# Tuning a nanobody against a Moraxella OGFr domain protein

The target was a Moraxella protein containing an opioid growth factor receptor (OGFr) conserved domain; the sequence used may be just one domain of it.

Target sequence: MNQITQFLQRKVSDNKGRQLADIWAFSDFQLEHTHNYIQWLFPIDKPSANNRYAPVLTENDIELCRQDMRIQENLIFSFNMMLKFWGIERQDCQFILIANQPQNHKLWLTRYNHNQLRISRVIRSLGLLGQIQLAKDFQYFVIKTAYDSQKVSEETMQNWLIAFDASSV

Starting nanobody: QVQLQESGGGLVQAGGSLRLSCAASGSISSFLSLGWYRQAPGKLRELVAAITSNDFIFYADSVKGRFTISRDNAKNTVYLQMNSLKAEDTAVYYCNAARKGSTGLINYWGQGTQVTVSS

A model of the two together, with the target as the first chain:
Amino acid sequence: MNQITQFLQRKVSDNKGRQLADIWAFSDFQLEHTHNYIQWLFPIDKPSANNRYAPVLTENDIELCRQDMRIQENLIFSFNMMLKFWGIERQDCQFILIANQPQNHKLWLTRYNHNQLRISRVIRSLGLLGQIQLAKDFQYFVIKTAYDSQKVSEETMQNWLIAFDASSV
Amino acid sequence: QVQLQESGGGLVQAGGSLRLSCAASGSISSFLSLGWYRQAPGKLRELVAAITSNDFIFYADSVKGRFTISRDNAKNTVYLQMNSLKAEDTAVYYCNAARKGSTGLINYWGQGTQVTVSS
Repeated sequence: MNQITQFLQRKVSDNKGRQLADIWAFSDFQLEHTHNYIQWLFPIDKPSANNRYAPVLTENDIELCRQDMRIQENLIFSFNMMLKFWGIERQDCQFILIANQPQNHKLWLTRYNHNQLRISRVIRSLGLLGQIQLAKDFQYFVIKTAYDSQKVSEETMQNWLIAFDASSV
Repeated sequence: QVQLQESGGGLVQAGGSLRLSCAASGSISSFLSLGWYRQAPGKLRELVAAITSNDFIFYADSVKGRFTISRDNAKNTVYLQMNSLKAEDTAVYYCNAARKGSTGLINYWGQGTQVTVSS
């Protein structure tokens, strides 16, 4: 019924006419320089300040997504794609930063980078849509990695700390 | 304006324990995160531990397994239990609370409490 739920089921397009599989086929260049897809891959319960067409999950949307195994599988596929783009390898709930990764995969480990906002959205969306332990483990990983690097701003790490909070942004 | 007041600091021998408390003048359930930071002389302030409103907890590697953060919403208090203290833990410890502002986070800080670990 709702466009976002059907989009995550691979039944309908987003507001730009892309189906989920079209975004899965994005190159690294497209993933970095397209700014209106992440809200469809990882929807949250709050409107986007920068994208008025971003879907906003209702409580009913959240419940439907949590119970739909196709959506859960597709969410994990989207997550693994973004992890690869950020130079992160995942085995179940364990995460490792890949050594000798290209510079375009390390941009989230700088002082300020727009991928840091994407990471916040992924954490929140995973948690809302029923991947609670995965969201918490990813949250811990990015904060620890950023903390150890000494390159990421304190503001960014605070935003990641609160990303899954029900009353946050 | 919410005020934060730390207590429980002091001088302790290495291997000893201290429990820091941070009392808030208002409800801590309204904050998105509560945390403890520390700053040693000549060093940058660093995050020690944080707890969020949905009970996500983070610890710096240097304290993990030795320190425990907790909260008591009924008392509007956040705690840091510090066990197996080391000389490297000597610092001023600051309580922090954060809530959503219009363009980012609004951070509230306590005045700090000195923790000194003697060898």

The site was mostly helical. One stretch of the target supplied Tyr140, Ile143, Lys144 and Tyr147, while another supplied Gln158, Leu161 and Ile162, followed by the loop residues Phe164 and Asp165. The nanobody met this surface with its three binding loops (CDR1, CDR2 and CDR3) and part of its framework.

Numbering runs sequentially along each chain and follows no antibody scheme. Every mutation was made in the nanobody, starting from the best design so far, called the parent. All structures and effects on binding were computed, not measured, and may be mistaken.

## 1. Thr52 to Glu

Thr52, in CDR2, rested against the target's Leu161. Replacing it with Glu was predicted to destabilize the complex severely. No reliable binding pose emerged, probably because a longer, charged side chain fitted poorly beside a hydrophobic leucine.

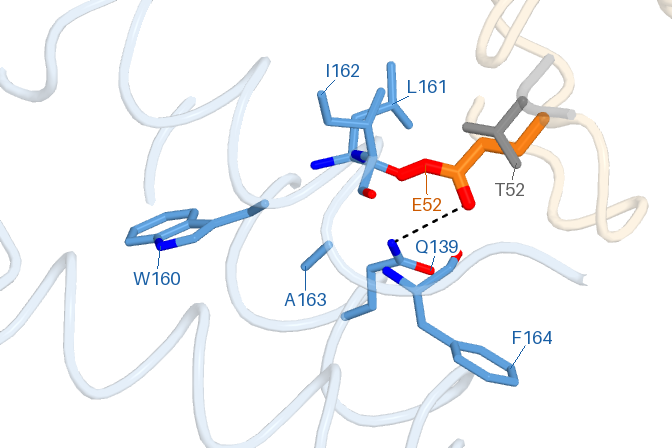
Thr52 to Glu near target Leu161 and Ile162, with the old side chain gray, the new one orange and target residues blue. In every panel, a dashed line is a polar contact in that particular model; some don't hold up in repeat predictions, and the text doesn't count them.

## 2. Asn96 to Ser and Leu105 to Asn

In CDR3, Asn96 only grazed target Gln158, while Leu105 lay against Gln158 and Ile162. Changing them to Ser and Asn brought a large predicted destabilization.

Ser96 remained peripheral, and Asn105 still touched target Ile162 while hydrogen bonding to Asn159. Elsewhere, the nanobody's Tyr37 gained a hydrogen bond to target Gln158, its Leu47 lost one to target Tyr147, and its Lys100 approached the similarly charged target Arg124. The new bonds may have been poor compensation for a hydrophobic leucine, though neither mutation was tested alone.

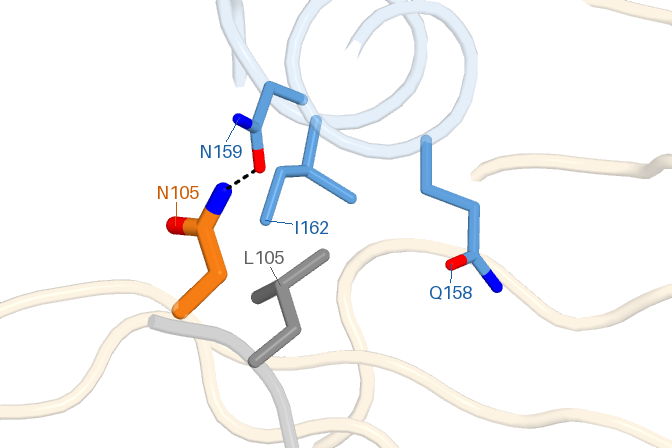
Leu105 to Asn beside target Gln158, Asn159 and Ile162.

## 3. Ile57 to Asp and Phe58 to Ala

This mutant put Asp and Ala at neighboring CDR2 positions. Ile57 had hardly reached target Tyr140, but Phe58 had covered Tyr140, Ile143, Lys144 and Tyr147. The pair was predicted to destabilize the complex greatly, and the nanobody could not be placed with confidence. Losing the broad aromatic ring was a likely cause, although the added charge could also have contributed.

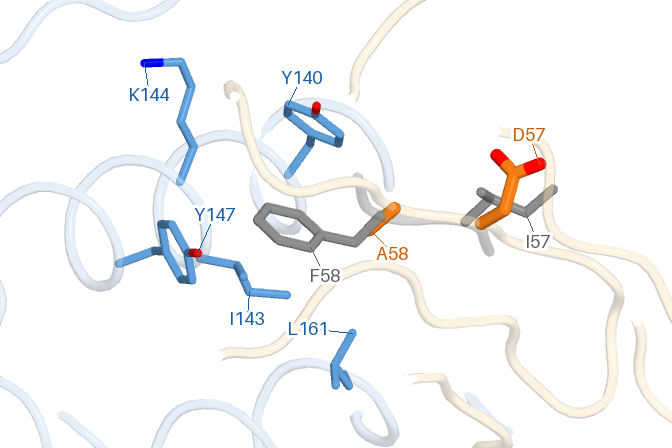
Ile57 to Asp and Phe58 to Ala, overlaid on the parent's pose near target Tyr140, Ile143, Lys144 and Tyr147.

## 4. Ser33 to Tyr and Phe58 to Ser

Ser33 in CDR1, which brushed target Ile162, became Tyr, while Phe58 exchanged its ring on the target's Tyr140 helix for Ser. The predicted complex was far less stable and had no dependable pose. A small polar residue would leave the helix uncovered, and tyrosine might have crowded position 33; either could explain the result.

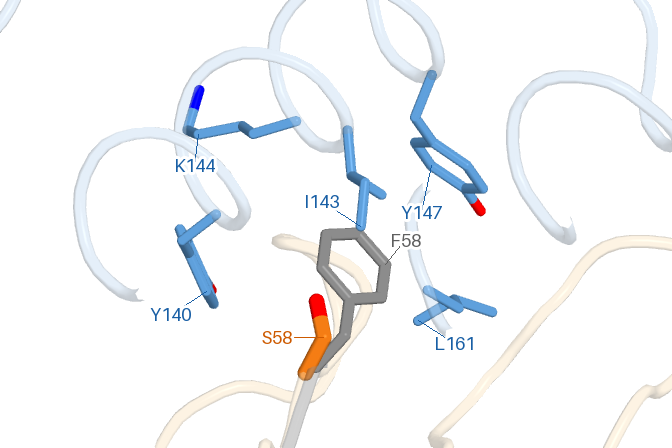
Phe58 to Ser, overlaid on the parent's pose beside target Tyr140, Ile143 and Tyr147.

## 5. Phe58 to Gly and Asn107 to Ser

Gly replaced Phe58 against the same helix, and Ser replaced CDR3's Asn107, a hydrogen bond partner of target Gln158. Strong destabilization was predicted, with the binding geometry left uncertain. The shorter serine may have mattered, but the loss of Phe58 was becoming a common thread.

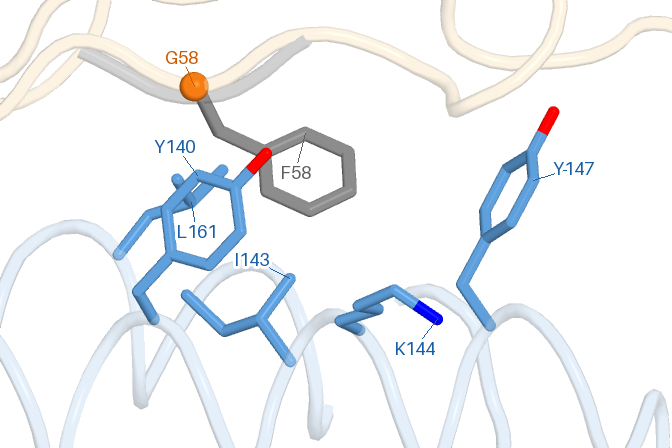
Phe58 to Gly, superimposed on the parent's pose near target Tyr140, Ile143 and Lys144.

## 6. Ser53 to Gly and Phe56 to Thr

In CDR2, Ser53 hydrogen bonded to target Asp165, and Phe56 nestled among target Lys136, Gln139, Tyr140, Ile143 and Leu161. Substituting Gly and Thr was predicted to destabilize the complex sharply. No trustworthy pose remained. Threonine was probably too small to bridge both helical stretches, though its effect could not be separated from the loss of the serine hydroxyl.

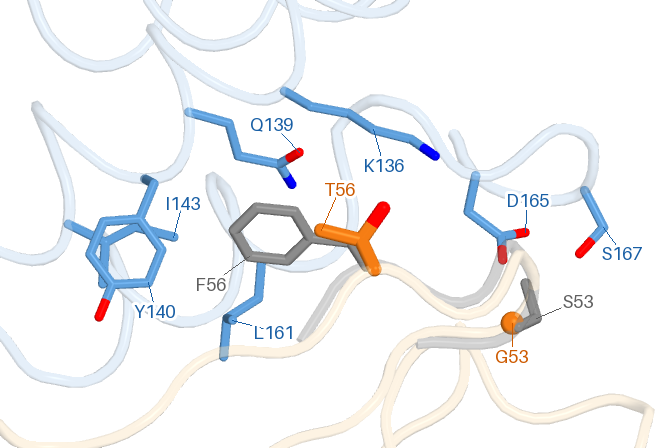
Ser53 to Gly and Phe56 to Thr, overlaid on the parent's pose near target Tyr140, Ile143, Leu161 and Asp165.

## 7. Phe58 to Ile

Here Phe58 alone changed, presenting Ile to target Tyr140, Ile143, Lys144 and Tyr147. Predicted stability fell steeply, and no convincing pose was found. This isolated position 58 and suggested that hydrophobicity was not enough: a branched aliphatic side chain lacks the reach and flat face of a ring.

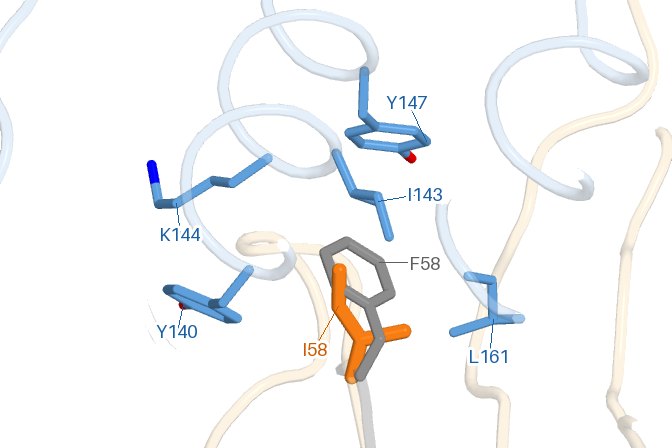
Phe58 to Ile among target Tyr140, Ile143, Lys144 and Tyr147.

## 8. Ser33 to Asn

Ser33, in marginal contact with target Ile162, became Asn. The mutation was predicted to destabilize the complex.

Asn33 merely skimmed target Gln158, Leu161 and Ile162. The framework gained packing against target Lys144 and Tyr147, but the nanobody's Asn54 lost its packing on target Phe164. A larger polar group near hydrophobic residues may have shed water without earning a hydrogen bond in return.

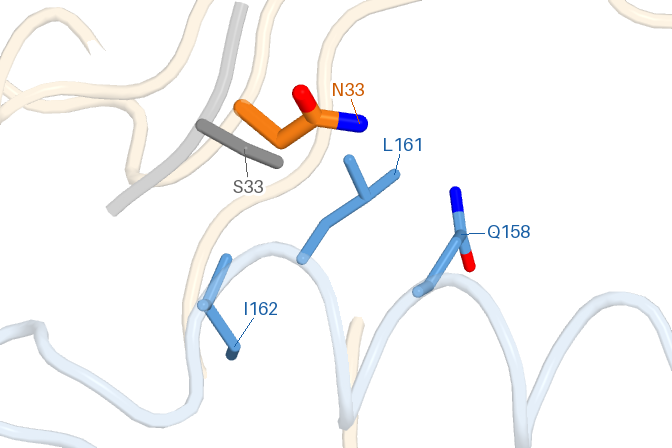
Ser33 to Asn near target Gln158, Leu161 and Ile162.

## 9. Asn54 to Ser

Asn54, in CDR2, leaned on target Phe164 and hydrogen bonded to its backbone. Shortening it to Ser was predicted to stabilize the complex, and this mutant became the parent.

Ser54 hydrogen bonded to target Asp165 through both backbone and side chain. The nanobody's Glu46 and Leu47 gained packing on target Tyr147, as did its Asp61 on target Lys144, although its Phe58 lost contact with Tyr147 and its Lys64 lost a bond to target Tyr140. The smaller residue plausibly let this loop engage the aspartate more closely.

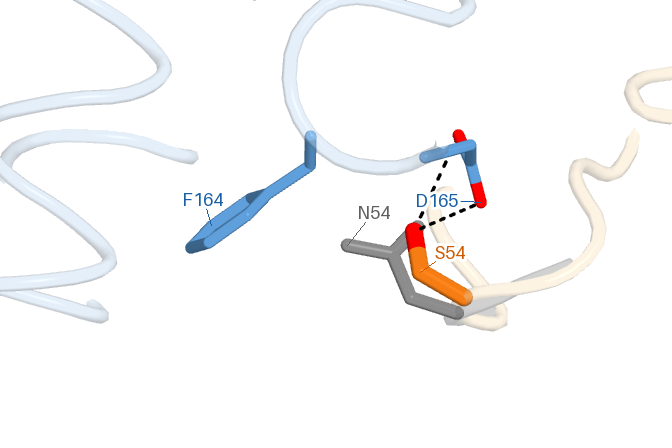
Asn54 to Ser beside target Phe164 and Asp165.

## 10. Phe56 to Thr and Tyr59 to Trp

Thr replaced the Phe56 ring that spanned target Ile143 and Leu161, and Trp replaced CDR2's Tyr59, whose backbone bonded to target Tyr140. Together they were predicted to destabilize the complex heavily, leaving its pose unresolved. Both mutants carrying Thr56 had now behaved alike, which implicated the missing ring without isolating it.

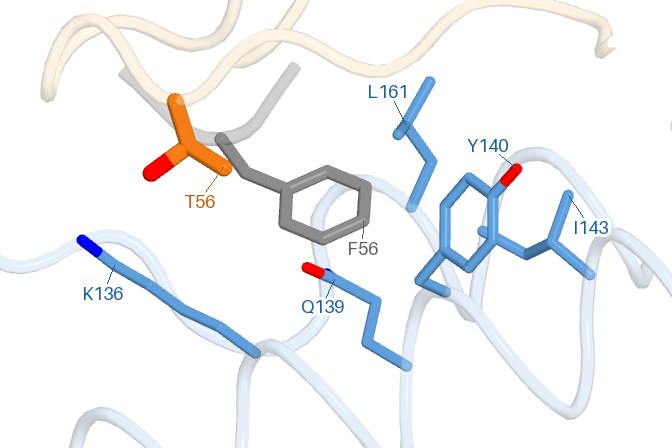
Phe56 to Thr among target Lys136, Gln139, Tyr140, Ile143 and Leu161.

## 11. Ser53 to Phe and Ser54 to Asn

Both serines hydrogen bonded to target Asp165 before becoming Phe and Asn. The prediction was a much less stable complex, without a credible pose. Because Asn54 restored the starting residue, this mutant differed from the starting design only by Phe53. That pointed to the bulky ring, which cannot donate a hydrogen bond to aspartate.

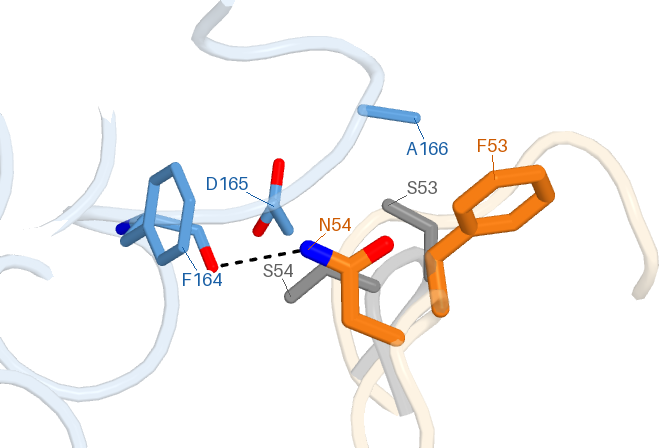
Ser53 to Phe and Ser54 to Asn near target Phe164, Asp165 and Ala166.

## 12. Thr52 to Ser and Ser53 to Asp

In the parent, Thr52 touched target Leu161 and, like Ser53, hydrogen bonded to target Asp165. With Ser and Asp in their places, predicted stability was essentially unchanged, and the parent was kept.

Ser52 preserved both of threonine's contacts. Asp53 lost the hydrogen bond and sat against target Asp165 despite their like charges, while the nanobody's Phe58 regained target Tyr147 and its Glu46 lost packing there. The contacts did not clearly explain why the repulsion was tolerated.

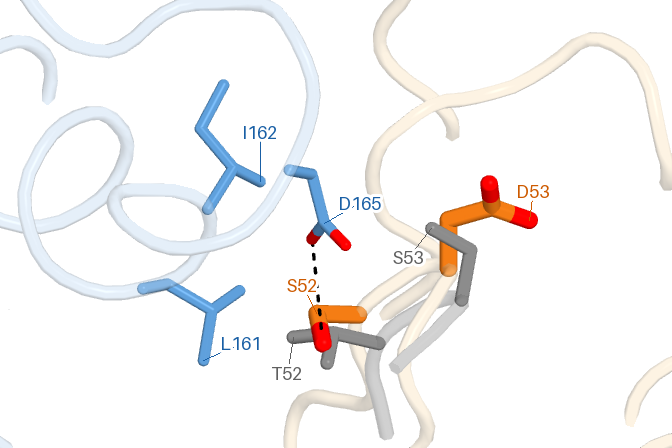
Thr52 to Ser and Ser53 to Asp beside target Leu161, Ile162 and Asp165.

## 13. Phe58 to Glu and Tyr59 to Trp

Phe58, lying on target Tyr140, Ile143 and Lys144, became Glu, and Tyr59, backbone-bonded to target Tyr140, became Trp. A major destabilization was predicted.

The nanobody adopted a different pose, with Glu58 hydrogen bonding to the target's Ser27 and touching its Gln30, and Trp59 making no consistent contact. A carboxylate probably could not substitute for the ring on the original, largely nonpolar patch.

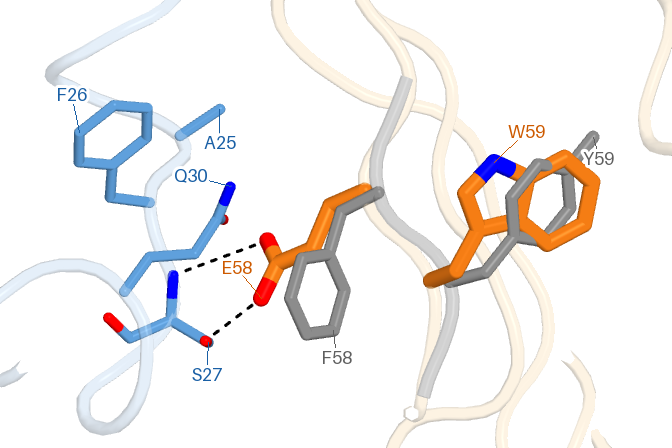
Phe58 to Glu and Tyr59 to Trp near target Ser27 and Gln30, with the parent overlaid on the mutant's pose.

## 14. Leu32 to Ser and Ala98 to Leu

Leu32, in CDR1, contacted target Ile162 and Ala166, whereas Ala98, in CDR3, scarcely reached target Gln158. Changing them to Ser and Leu was predicted to stabilize the complex, and both were carried forward in the new parent.

Ser32 still touched target Ile162 and added a hydrogen bond to Asp165, while Leu98 settled against target Gln158 and Ile162. The nanobody's Tyr37 gained a bond to target Gln158, its Leu105 reached target Asn159, and its Ser54 now engaged target Phe164. Leucine may have filled spare room while serine supplied a polar partner, but their contributions were not separated.

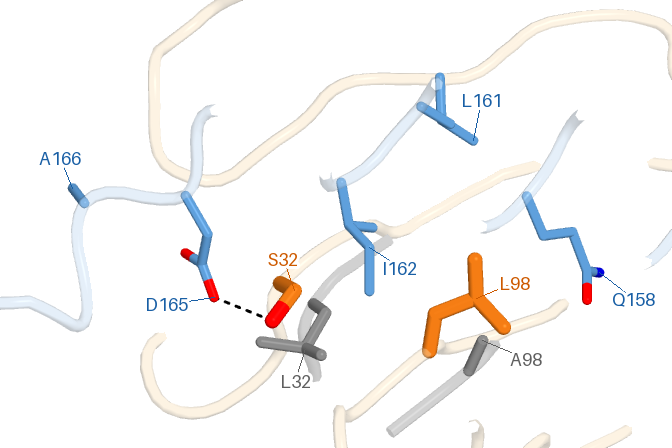
Leu32 to Ser and Ala98 to Leu near target Gln158, Ile162, Asp165 and Ala166.

## 15. Ser54 to Gly and Leu98 to Phe

Gly replaced Ser54, which touched target Phe164 and bonded to its backbone, and Phe replaced Leu98 against target Gln158 and Ile162. The complex was predicted to lose stability.

Gly54 made a backbone hydrogen bond to target Asp165, and Phe98 extended its contacts to target Leu161. The nanobody's Tyr37 engaged target Glu154, but its Leu47 lost the bond to target Tyr147 and its Leu105 left target Asn159. The bigger ring may have nudged the interface, or glycine may have loosened CDR2.

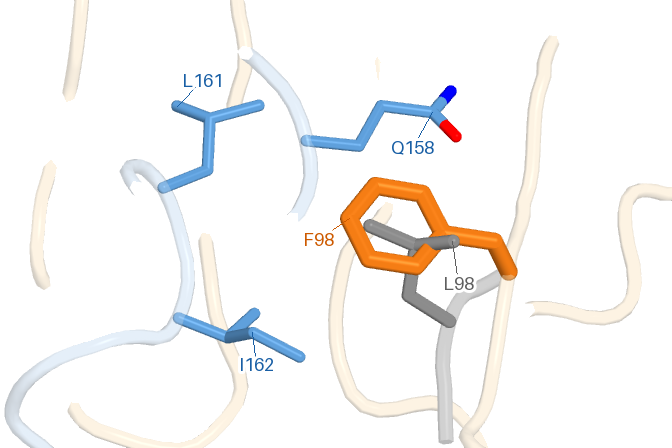
Leu98 to Phe against target Gln158, Leu161 and Ile162.

## 16. Ser54 to Asn

Ser54, still beside target Phe164, reverted to Asn. This made no appreciable difference to predicted stability, so the parent retained Ser.

Asn54 kept the hydrogen bond to the target's Phe164 backbone and rested on its Ala166, while the nanobody's Lys100 drew near target Arg124. Serine's earlier advantage apparently depended on context, perhaps because Ser32 now engaged target Asp165.

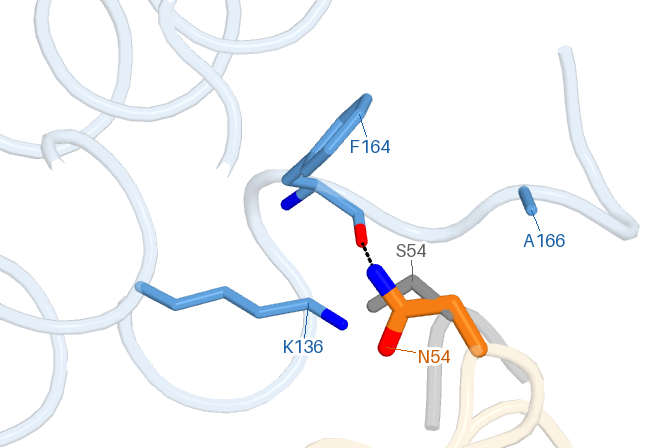
Ser54 to Asn near target Lys136, Phe164 and Ala166.

## 17. Phe58 to Ile and Asn96 to Gly

Ile replaced Phe58 on target Tyr140, Ile143 and Lys144, and Gly replaced Asn96, which had no persistent target contact. The mutations were predicted to destabilize the complex drastically, and no pose was well defined. Ile58 alone had done the same in an earlier parent, so it was probably sufficient here.

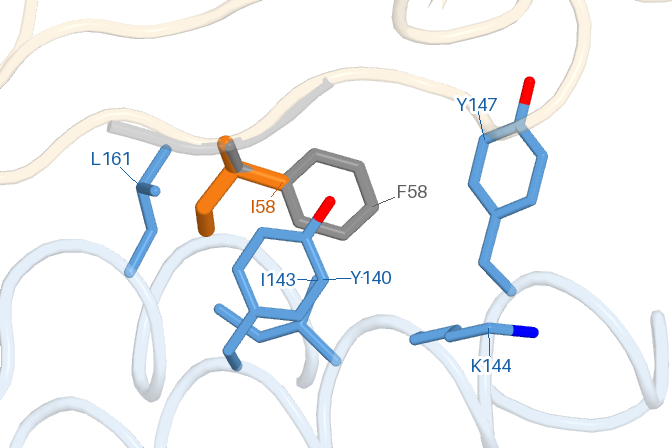
Phe58 to Ile, overlaid on the parent's pose near target Tyr140, Ile143 and Lys144.

## 18. Leu98 to Pro

Leu98, seated against target Gln158 and Ile162, became Pro. The predicted result was a far less stable complex.

Pro98 touched the same residues, but contacts shifted elsewhere. The nanobody's Ser32 lost target Ile162 and its Tyr59 lost the bond to target Tyr140, while its Ser33, Tyr37 and Phe58 gained contacts. These exchanges did not readily explain so large an effect. Proline restricts the backbone and lacks an amide hydrogen, so it may have strained the base of CDR3.

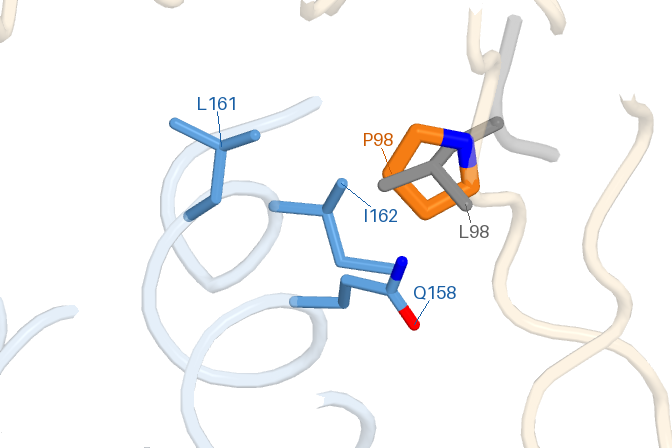
Leu98 to Pro beside target Gln158, Leu161 and Ile162.

## The final design and what the target favors

The best design was mutant 14, carrying Leu32 to Ser, Asn54 to Ser and Ala98 to Leu. Its interface was modelled with confidence, and its complex was predicted to be far more stable than the starting one.

Final sequence: QVQLQESGGGLVQAGGSLRLSCAASGSISSFSSLGWYRQAPGKLRELVAAITSSDFIFYADSVKGRFTISRDNAKNTVYLQMNSLKAEDTAVYYCNALRKGSTGLINYWGQGTQVTVSS

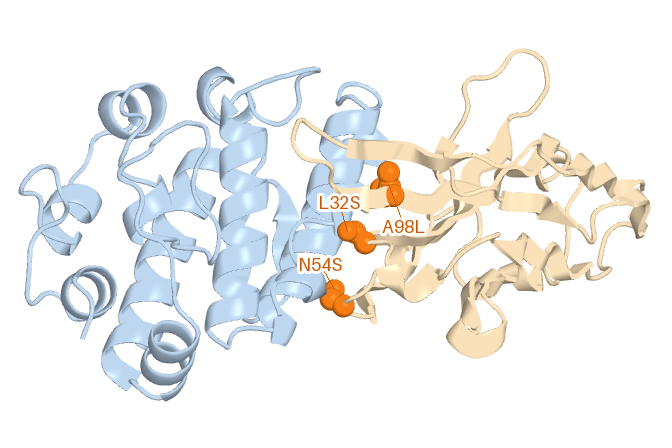
The whole final complex, with the target pale blue, the nanobody pale orange and side chains that differ from the start as orange spheres.

The predictions favored, above all, aromatic CDR2 side chains against the target helix bearing Tyr140 and Ile143. Every mutant lacking Phe58 fared far worse, even with Ile as the only change. Phe56 appeared similarly important, although it was only changed in pairs.

Around target Gln158 and Ile162, they favored leucines at nanobody positions 98 and 105, again largely on paired evidence. Near target Leu161, Phe164 and Asp165, they favored compact polar residues: Ser at 32 alongside Leu98, Ser at 33, Thr at 52 with Ser at 53 (or Ser with Asp), and Ser or Asn at 54. The framework's salt bridges, Arg45 to target Glu154 and Asp61 to target Lys144, were present in both the starting and final designs but went untested.

The changes to avoid, by these predictions, were removing either aromatic ring, placing Glu at 52, enlarging position 33, putting a bulky ring at 53 and introducing proline at 98.